User: The target is a bacterial MoaD/ThiS family protein: METADKNARGCQTAIQVLYFGLVRNAVKEAEETVMLPAGATVRDLLDILCQKHGEPLSDALFTVEGTLTASAMILLDGTNIYYAKGLDTEIDNQKSLHVLLTTTAMAGG

The starting binder is an antibody Fv: VH: QVQLVQSGAEVKKPGSSVKVSCKASGYTFTSYSIHWVRQAPGQGLEWMGIIAPSVLVTYYNQRFKGRVTITADESTSTAYMELSSLRSEDTAVYYCARSFFAGGLLLYWGQGTLVTVSS VL: DIVMTQTPLSLSVTPGQPASISCRSSQSLTVSEENRGLHWYLQKPGQSPQLLIYKASNRASGVPDRFSGSGSGTDFTLKISRVEAEDVGVYYCMQTWDGTRTFGQGTKLEIK

Predicted starting complex, target first:
Amino acid sequence: METADKNARGCQTAIQVLYFGLVRNAVKEAEETVMLPAGATVRDLLDILCQKHGEPLSDALFTVEGTLTASAMILLDGTNIYYAKGLDTEIDNQKSLHVLLTTTAMAGG
Amino acid sequence: QVQLVQSGAEVKKPGSSVKVSCKASGYTFTSYSIHWVRQAPGQGLEWMGIIAPSVLVTYYNQRFKGRVTITADESTSTAYMELSSLRSEDTAVYYCARSFFAGGLLLYWGQGTLVTVSS
Amino acid sequence: DIVMTQTPLSLSVTPGQPASISCRSSQSLTVSEENRGLHWYLQKPGQSPQLLIYKASNRASGVPDRFSGSGSGTDFTLKISRVEAEDVGVYYCMQTWDGTRTFGQGTKLEIK
């Protein structure tokens, strides 16, 4: 019903979110595009997505304490956010976010 | 430790507005969402809406559409809930509560703010 | 909108006796056997609500083991094996399934 208020952030950019594997099955979508204000982080994007998709997505990605599960893999333009600033990684001009679960708890390490 | 401290009790006339504040401390304010929940005297809990402070994205319970506005000020680590066109049935204790994301639990609650609407 | 219905709305219990509270949702809240989008809160007199049980059956930190939760799909139950005086208050179920939060009406527990 209500819409997001973006006027505090200035211009928006588009990012394509792609879901794979068990996450795709849980949210029943392969992909979607999200408009983000300047300065938005991966955290902000995931919060928007979890608000839209509810428990099926939030349970796959987050613990009850709100931390990213060890099996969640989030790639921003192919780079695992673990090797950047994690959830605080800013989305600048990147085009895609890949969301999936891995069988390896410490992926990329 | 996480604390949510709310503004004091208010008495309002029907037709006016109220704005309740919720000052957060003990964590990075923009990393977590703030919810507003109210409770009329002797009644149950009613979720009003949520704000993600870093992007100022809000979602509201449709029962309050057009009357509730939730805002946040990062510089003071404070969330606000404004309810307009007050009616006597809006008399309630208003709580803020923190979650991580939309799917997260309401783990940390403010102390509540009594708003009384009477002529 | 997801509707949450609790029964009973009021419960008067002799200390040491068990109590059972039911919560029904208008749609399934089960993601998996380990994750159900149904949680229980206790609001003691004069206090803010506090988390009691999360994901249907997991006790929150500091919650005595006399509290247990069960259920799946649309039907969930909170049980107290032996009610104590400190258990008085109003118990709410809450759903997190669709990104909103919907509470049941509450069940007031009193000591007889």

Where do they meet?

Reply: The Fv sits on a helical surface of the target, where acidic D44, D47, E55 and D59 lie among I48, Q51 and P56, beside a loop carrying F62 and V64. Every structure and outcome here is a prediction, and none is measured. Numbering is sequential along each chain, and residues without a heavy-chain or light-chain label belong to the target.

User: What does heavy-chain G103R do in the first trial?

Reply: This CDR-H3 glycine only grazes S58. With arginine, predicted binding is greatly improved, and the variant becomes the parent, the design on which further substitutions are built and judged. The pose shifts, and the arginine forms a salt bridge with E55, lies against S58 and hydrogen-bonds to the F62 backbone, while its own backbone bonds to Q51. A long, positive side chain probably suits this acidic surface, reaching partners that glycine cannot.

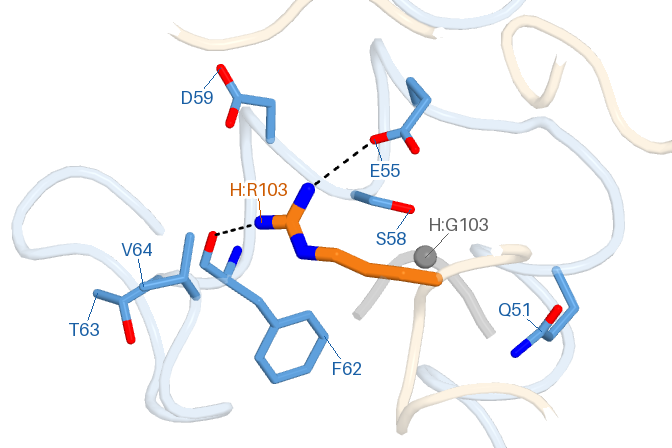
Heavy-chain G103R, old residue in gray and new in orange, with target residues including Q51, E55, S58 and F62 in blue. These views use one predicted model apiece and draw its polar contacts as dashes; the text follows the consensus of the predictions, so the two can differ.

User: What about heavy-chain T58A + S99R?

Reply: The threonine brushes T3 and A4, and the serine hydrogen-bonds to Q51. The pair is predicted to be very harmful, so the parent stays. No reliable pose emerges, leaving no contacts to explain the result. Arginine may crowd the space near Q51, but neither substitution is tested alone.

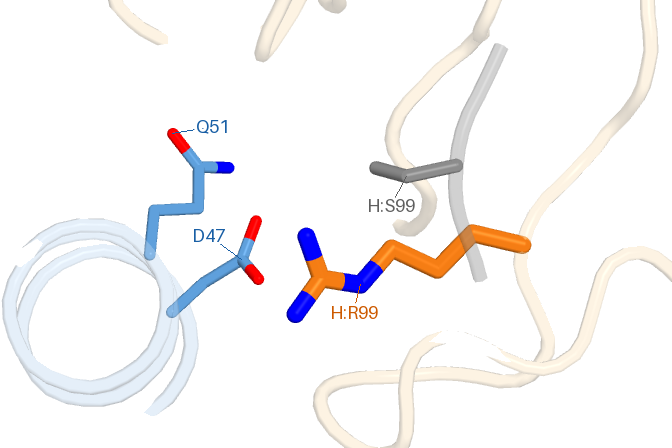
Heavy-chain S99R with target D47 and Q51.

User: And light-chain G37Y + W97F?

Reply: The CDR-L1 glycine scarcely reaches E55, while the CDR-L3 tryptophan rests on P56 and shares a backbone hydrogen bond with E55. This variant is predicted to bind better and becomes the parent. Tyrosine covers E55, P56 and D59 and hydrogen-bonds to D59. Phenylalanine keeps the P56 contact without the backbone bond, and heavy-chain R103 trades its E55 salt bridge for packing and a bond to the T63 backbone. The tyrosine plausibly fills a gap, although the credit cannot be divided.

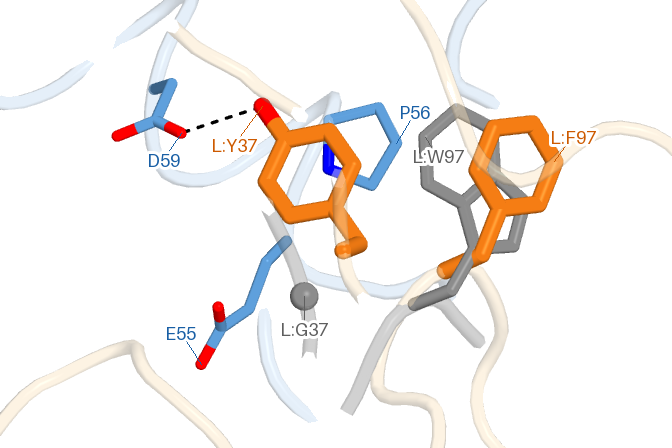
Light-chain G37Y + W97F with target E55, P56 and D59.

User: How does heavy-chain F101K fare?

Reply: This CDR-H3 ring lies against R43, D47 and F62. Predicted binding is sharply reduced, and the parent is kept. Lysine makes only glancing contact with Q51, and neighboring loop residues lose hydrogen bonds to D47, Q51 and E55. In this parent, it seems to give up the ring's packing without finding a charged partner.

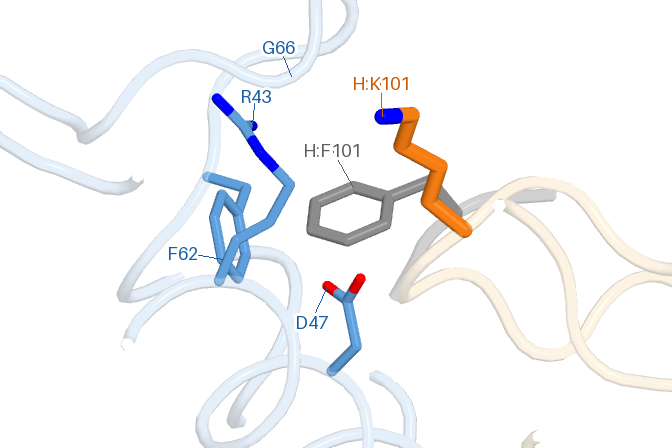
Heavy-chain F101K with target R43, D47, F62 and G66.

User: What happens with heavy-chain A102Y + light-chain D98S + light-chain G99S?

Reply: The CDR-H3 alanine nestles against C50 and F62, its backbone bonded to D47 and S58. Both CDR-L3 residues skim the region around H53 and G54. The calculation strongly disfavors the set, which is dropped. Tyrosine adds contacts with R43 and G66, but the backbone bond to D47 disappears, as do CDR-H3 backbone bonds to E55. The serines remain peripheral. The larger ring may displace the loop, though this trial does not isolate it.

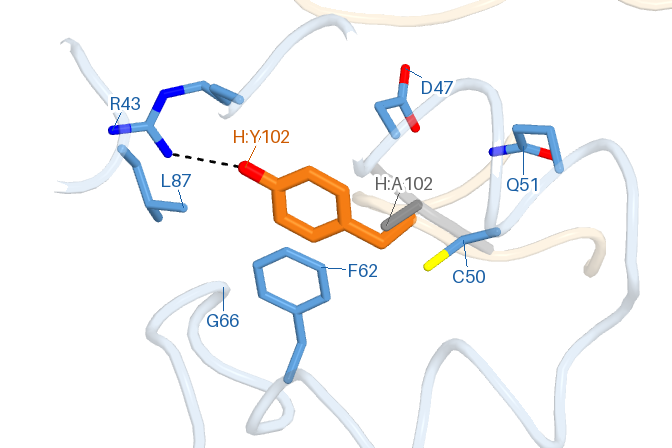
Heavy-chain A102Y with target residues including R43, D47, C50 and F62.

User: What does heavy-chain A52I change?

Reply: This CDR-H2 alanine lightly touches I48. Predicted binding is essentially unchanged, so the parent stays. Isoleucine fits against D47, I48 and Q51, while heavy-chain S99 loses its hydrogen bond to Q51. The gain and loss may cancel.

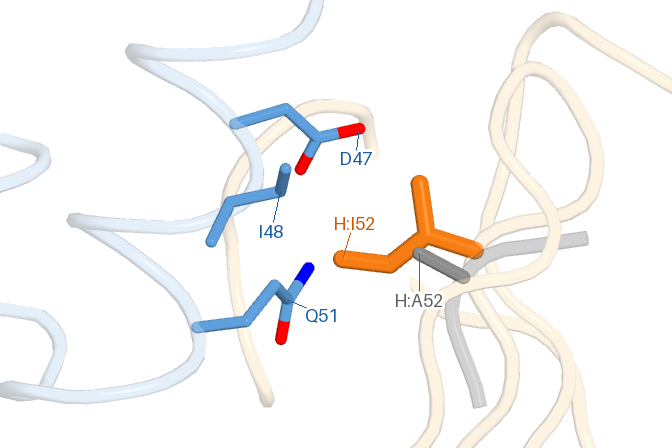
Heavy-chain A52I with target D47, I48 and Q51.

User: And heavy-chain L105G + light-chain T96N?

Reply: Both original residues hold E55, the leucine through its backbone and the threonine through backbone and side chain. The variant is predicted to bind far worse and is set aside. Its pose is too uncertain to read. Glycine might make CDR-H3 too flexible, but that is conjecture.

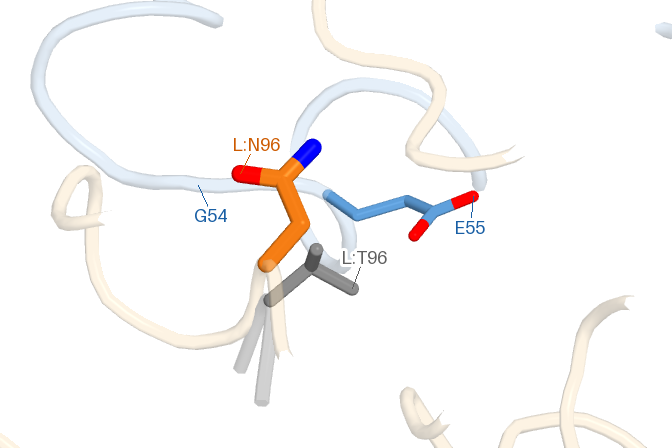
Light-chain T96N with target G54 and E55.

User: How about heavy-chain L105Y + light-chain H39N + light-chain T96N?

Reply: The same leucine and threonine bond to E55, which the CDR-L1 histidine only just reaches. This combination is predicted to be harmless, but it does not replace the parent. Tyrosine and light-chain N39 hydrogen-bond to E55, and light-chain N96 keeps the backbone bond, while heavy-chain R103 and G104 lose their E55 contacts. One way of holding the glutamate apparently replaces another. Light-chain T96N is tolerated here, which casts suspicion on the previous trial's glycine, unless the new partners are compensating.

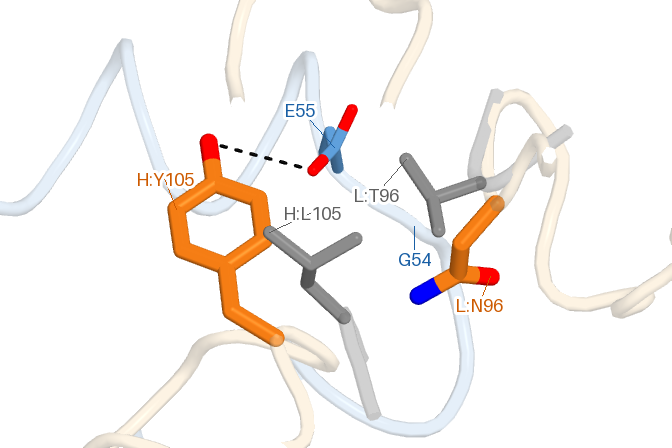
Heavy-chain L105Y + light-chain T96N with target G54 and E55.

User: What comes of light-chain F97Y?

Reply: The phenylalanine rests on P56. Predicted binding is about unchanged, and the parent is retained. Tyrosine makes the same contact, suggesting that the ring does the work and the hydroxyl adds little.

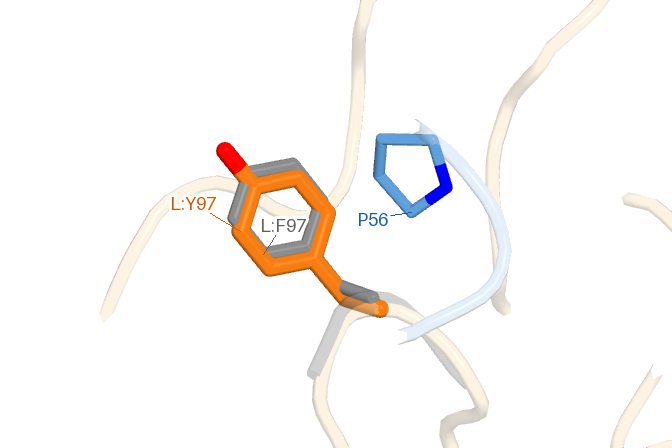
Light-chain F97Y with target P56.

User: And heavy-chain A102H + light-chain K55R + light-chain F97W?

Reply: The alanine sits against C50 and F62, the CDR-L2 lysine forms a salt bridge with D59, and the phenylalanine meets P56. Together the substitutions are predicted to be harmful, and none is kept. Those contacts all survive, and arginine adds a salt bridge to E55. However, heavy-chain L105 loses its backbone bond to E55, and light-chain V31 leaves P56. Larger side chains may nudge their neighbors away, but the contacts single out no cause.

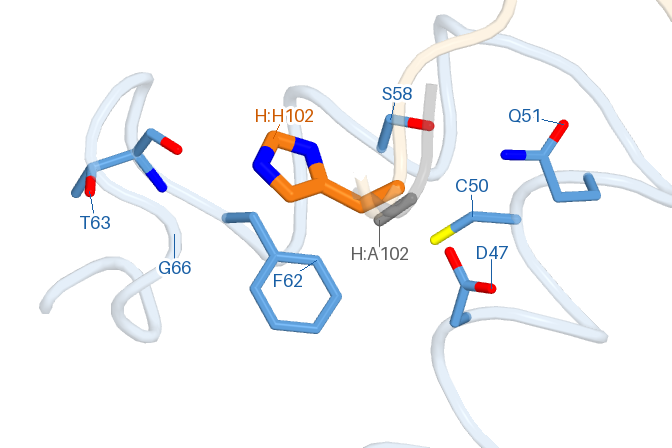
Heavy-chain A102H with target residues including D47, C50, S58 and F62.

User: What about heavy-chain Y59E + heavy-chain G104K + light-chain G99N?

Reply: The CDR-H2 tyrosine lies on I48 and K52, heavy-chain G104 bonds to E55 through its backbone, and light-chain G99 skirts Q51 through G54. Predicted binding is greatly reduced, so the parent stands. Lysine bonds to the Q51 and H53 backbones and asparagine touches H53, but glutamate finds no stable contact. Losing aromatic packing while bringing negative charge toward an acidic site may outweigh the additions, though the glycine replacements could also contribute.

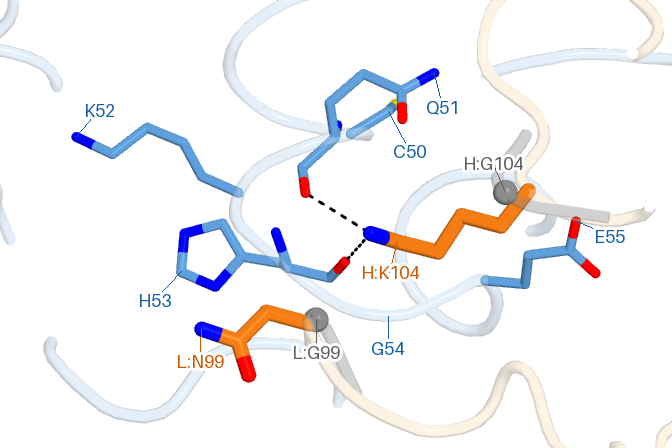
Heavy-chain G104K + light-chain G99N with target C50 through E55.

User: What does heavy-chain S33N do?

Reply: This CDR-H1 serine is in marginal contact with D47 and Q51. The substitution is predicted to be harmless, with no clear gain, and the parent stays. Asparagine hydrogen-bonds to D47 while heavy-chain S99 loses its bond to Q51, probably an even exchange.

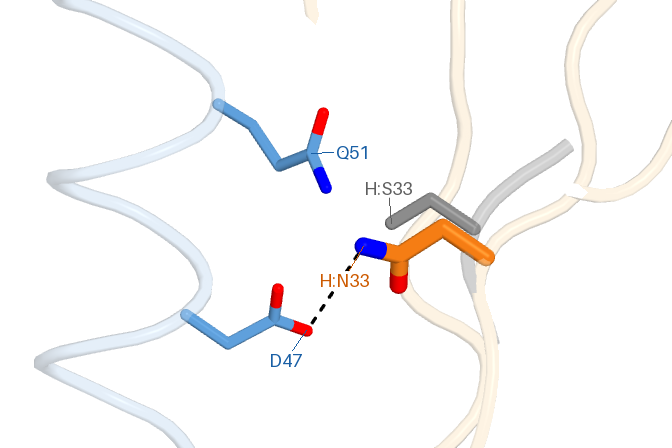
Heavy-chain S33N with target D47 and Q51.

User: What happens with heavy-chain S33N + A52I + F101K?

Reply: In the parent, the serine grazes D47 and Q51, the alanine grazes I48, and the phenylalanine lies against R43, D47 and F62. The combination is predicted to be helpful and becomes the parent. Asparagine bonds to D47 and isoleucine meets D47, I48 and Q51, as each does alone. Lysine now runs along R43 and forms salt bridges with D44 and D47. Since it is strongly disfavored alone and the others are neutral, the gain depends on context. One or both neighbors probably help position its charge.

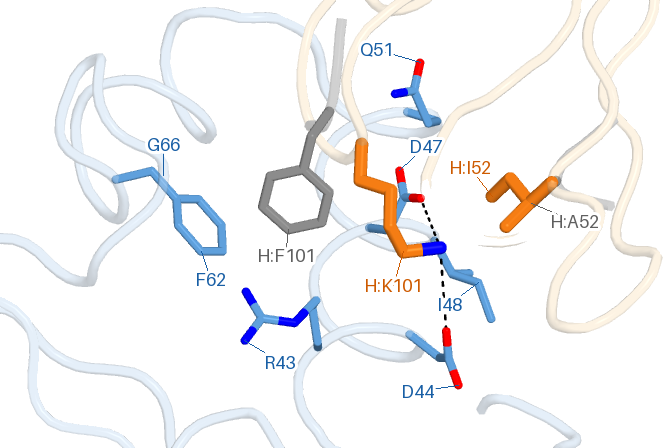
Heavy-chain A52I + F101K with target residues including R43, D44, D47, I48 and Q51.

User: How does heavy-chain V55T + R103Y compare?

Reply: The CDR-H2 valine contacts P37, D44 and I48. The arginine, in this parent, pairs with D59 and bonds to the F62 and T63 backbones. The variant is predicted to bind worse and is not kept. Threonine retains the valine's contacts. Tyrosine meets E55 and S58 and hydrogen-bonds to D59, but lacks the salt bridge and the bonds to F62 and T63. That loss is a plausible cause, although a polar threonine beside P37 and I48 may also cost something.

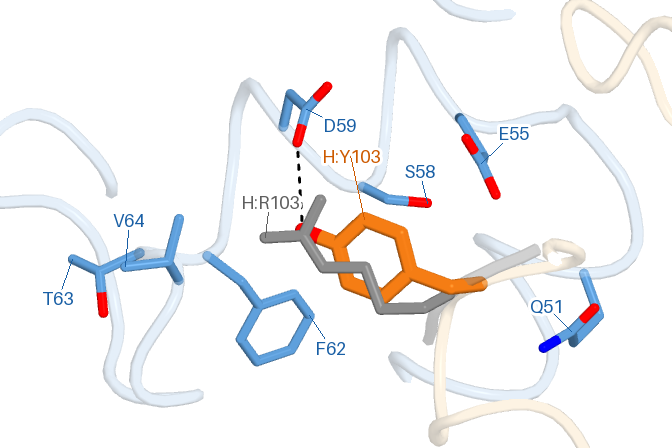
Heavy-chain R103Y with target residues including S58, D59, F62 and T63.

User: And heavy-chain Y59R + heavy-chain G104A + light-chain Y37R?

Reply: Heavy-chain Y59 now bonds to the I48 backbone and lies on Q51 and K52, the glycine's backbone bonds to E55, and light-chain Y37 spans E55, P56 and D59. The set is strongly disfavored by the calculation, and the parent remains. Heavy-chain R59 bonds to the Q51 backbone instead, alanine loses the E55 bond, and light-chain R37 gains a D59 salt bridge but leaves P56. Added charge apparently cannot make up for the lost rings, the lost backbone bond, or both.

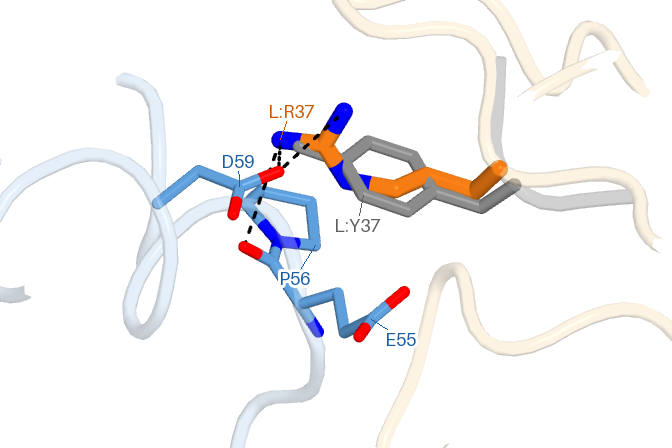
Light-chain Y37R with target E55, P56 and D59.

User: Which design ranks highest overall?

Reply: The variant with heavy-chain S33N + A52I + F101K + G103R and light-chain G37Y + W97F, which has a confidently modelled interface and is predicted to bind far better than the start.

Its sequence is: VH: QVQLVQSGAEVKKPGSSVKVSCKASGYTFTSYNIHWVRQAPGQGLEWMGIIIPSVLVTYYNQRFKGRVTITADESTSTAYMELSSLRSEDTAVYYCARSFKARGLLLYWGQGTLVTVSS VL: DIVMTQTPLSLSVTPGQPASISCRSSQSLTVSEENRYLHWYLQKPGQSPQLLIYKASNRASGVPDRFSGSGSGTDFTLKISRVEAEDVGVYYCMQTFDGTRTFGQGTKLEIK

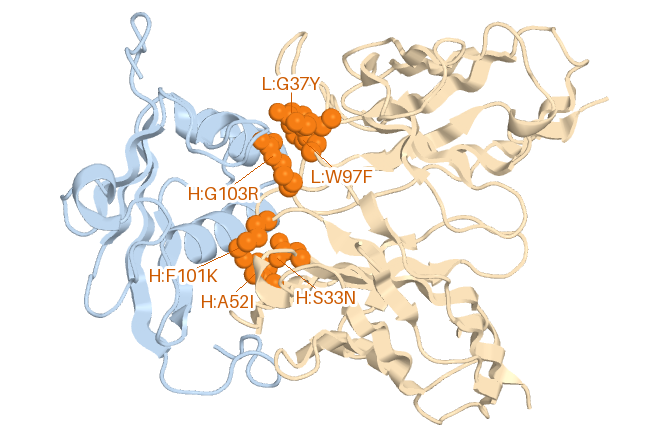
The whole final complex, with the target pale blue, the binder pale orange and side chains that differ from the start as orange spheres.

User: What does this target want from a binder?

Reply: The predictions favor well-placed positive charges in CDR-H3. Heavy-chain R103, reaching D59 and the F62 and T63 backbones, has the clearest support. Heavy-chain K101 pairs with D44 and D47, but is favored only in the company of polar heavy-chain N33 and hydrophobic heavy-chain I52.

Around these charges, the favored designs keep aromatic rings: heavy-chain Y59 over Q51 and K52, light-chain Y37 across E55, P56 and D59, and light-chain F97 or Y97 on P56. They also keep heavy-chain A102 and G104 small, with their backbones bonded to the target, and hold E55 with hydrogen bonds such as those from light-chain T96.

The calculation disfavors variants that enlarge heavy-chain S99, A102 or G104, put glycine in place of heavy-chain L105, or exchange the interface tyrosines for charged residues, although that evidence comes from combined substitutions. An extra salt bridge or hydrogen bond does not ensure better predicted binding when existing contacts are lost along the way.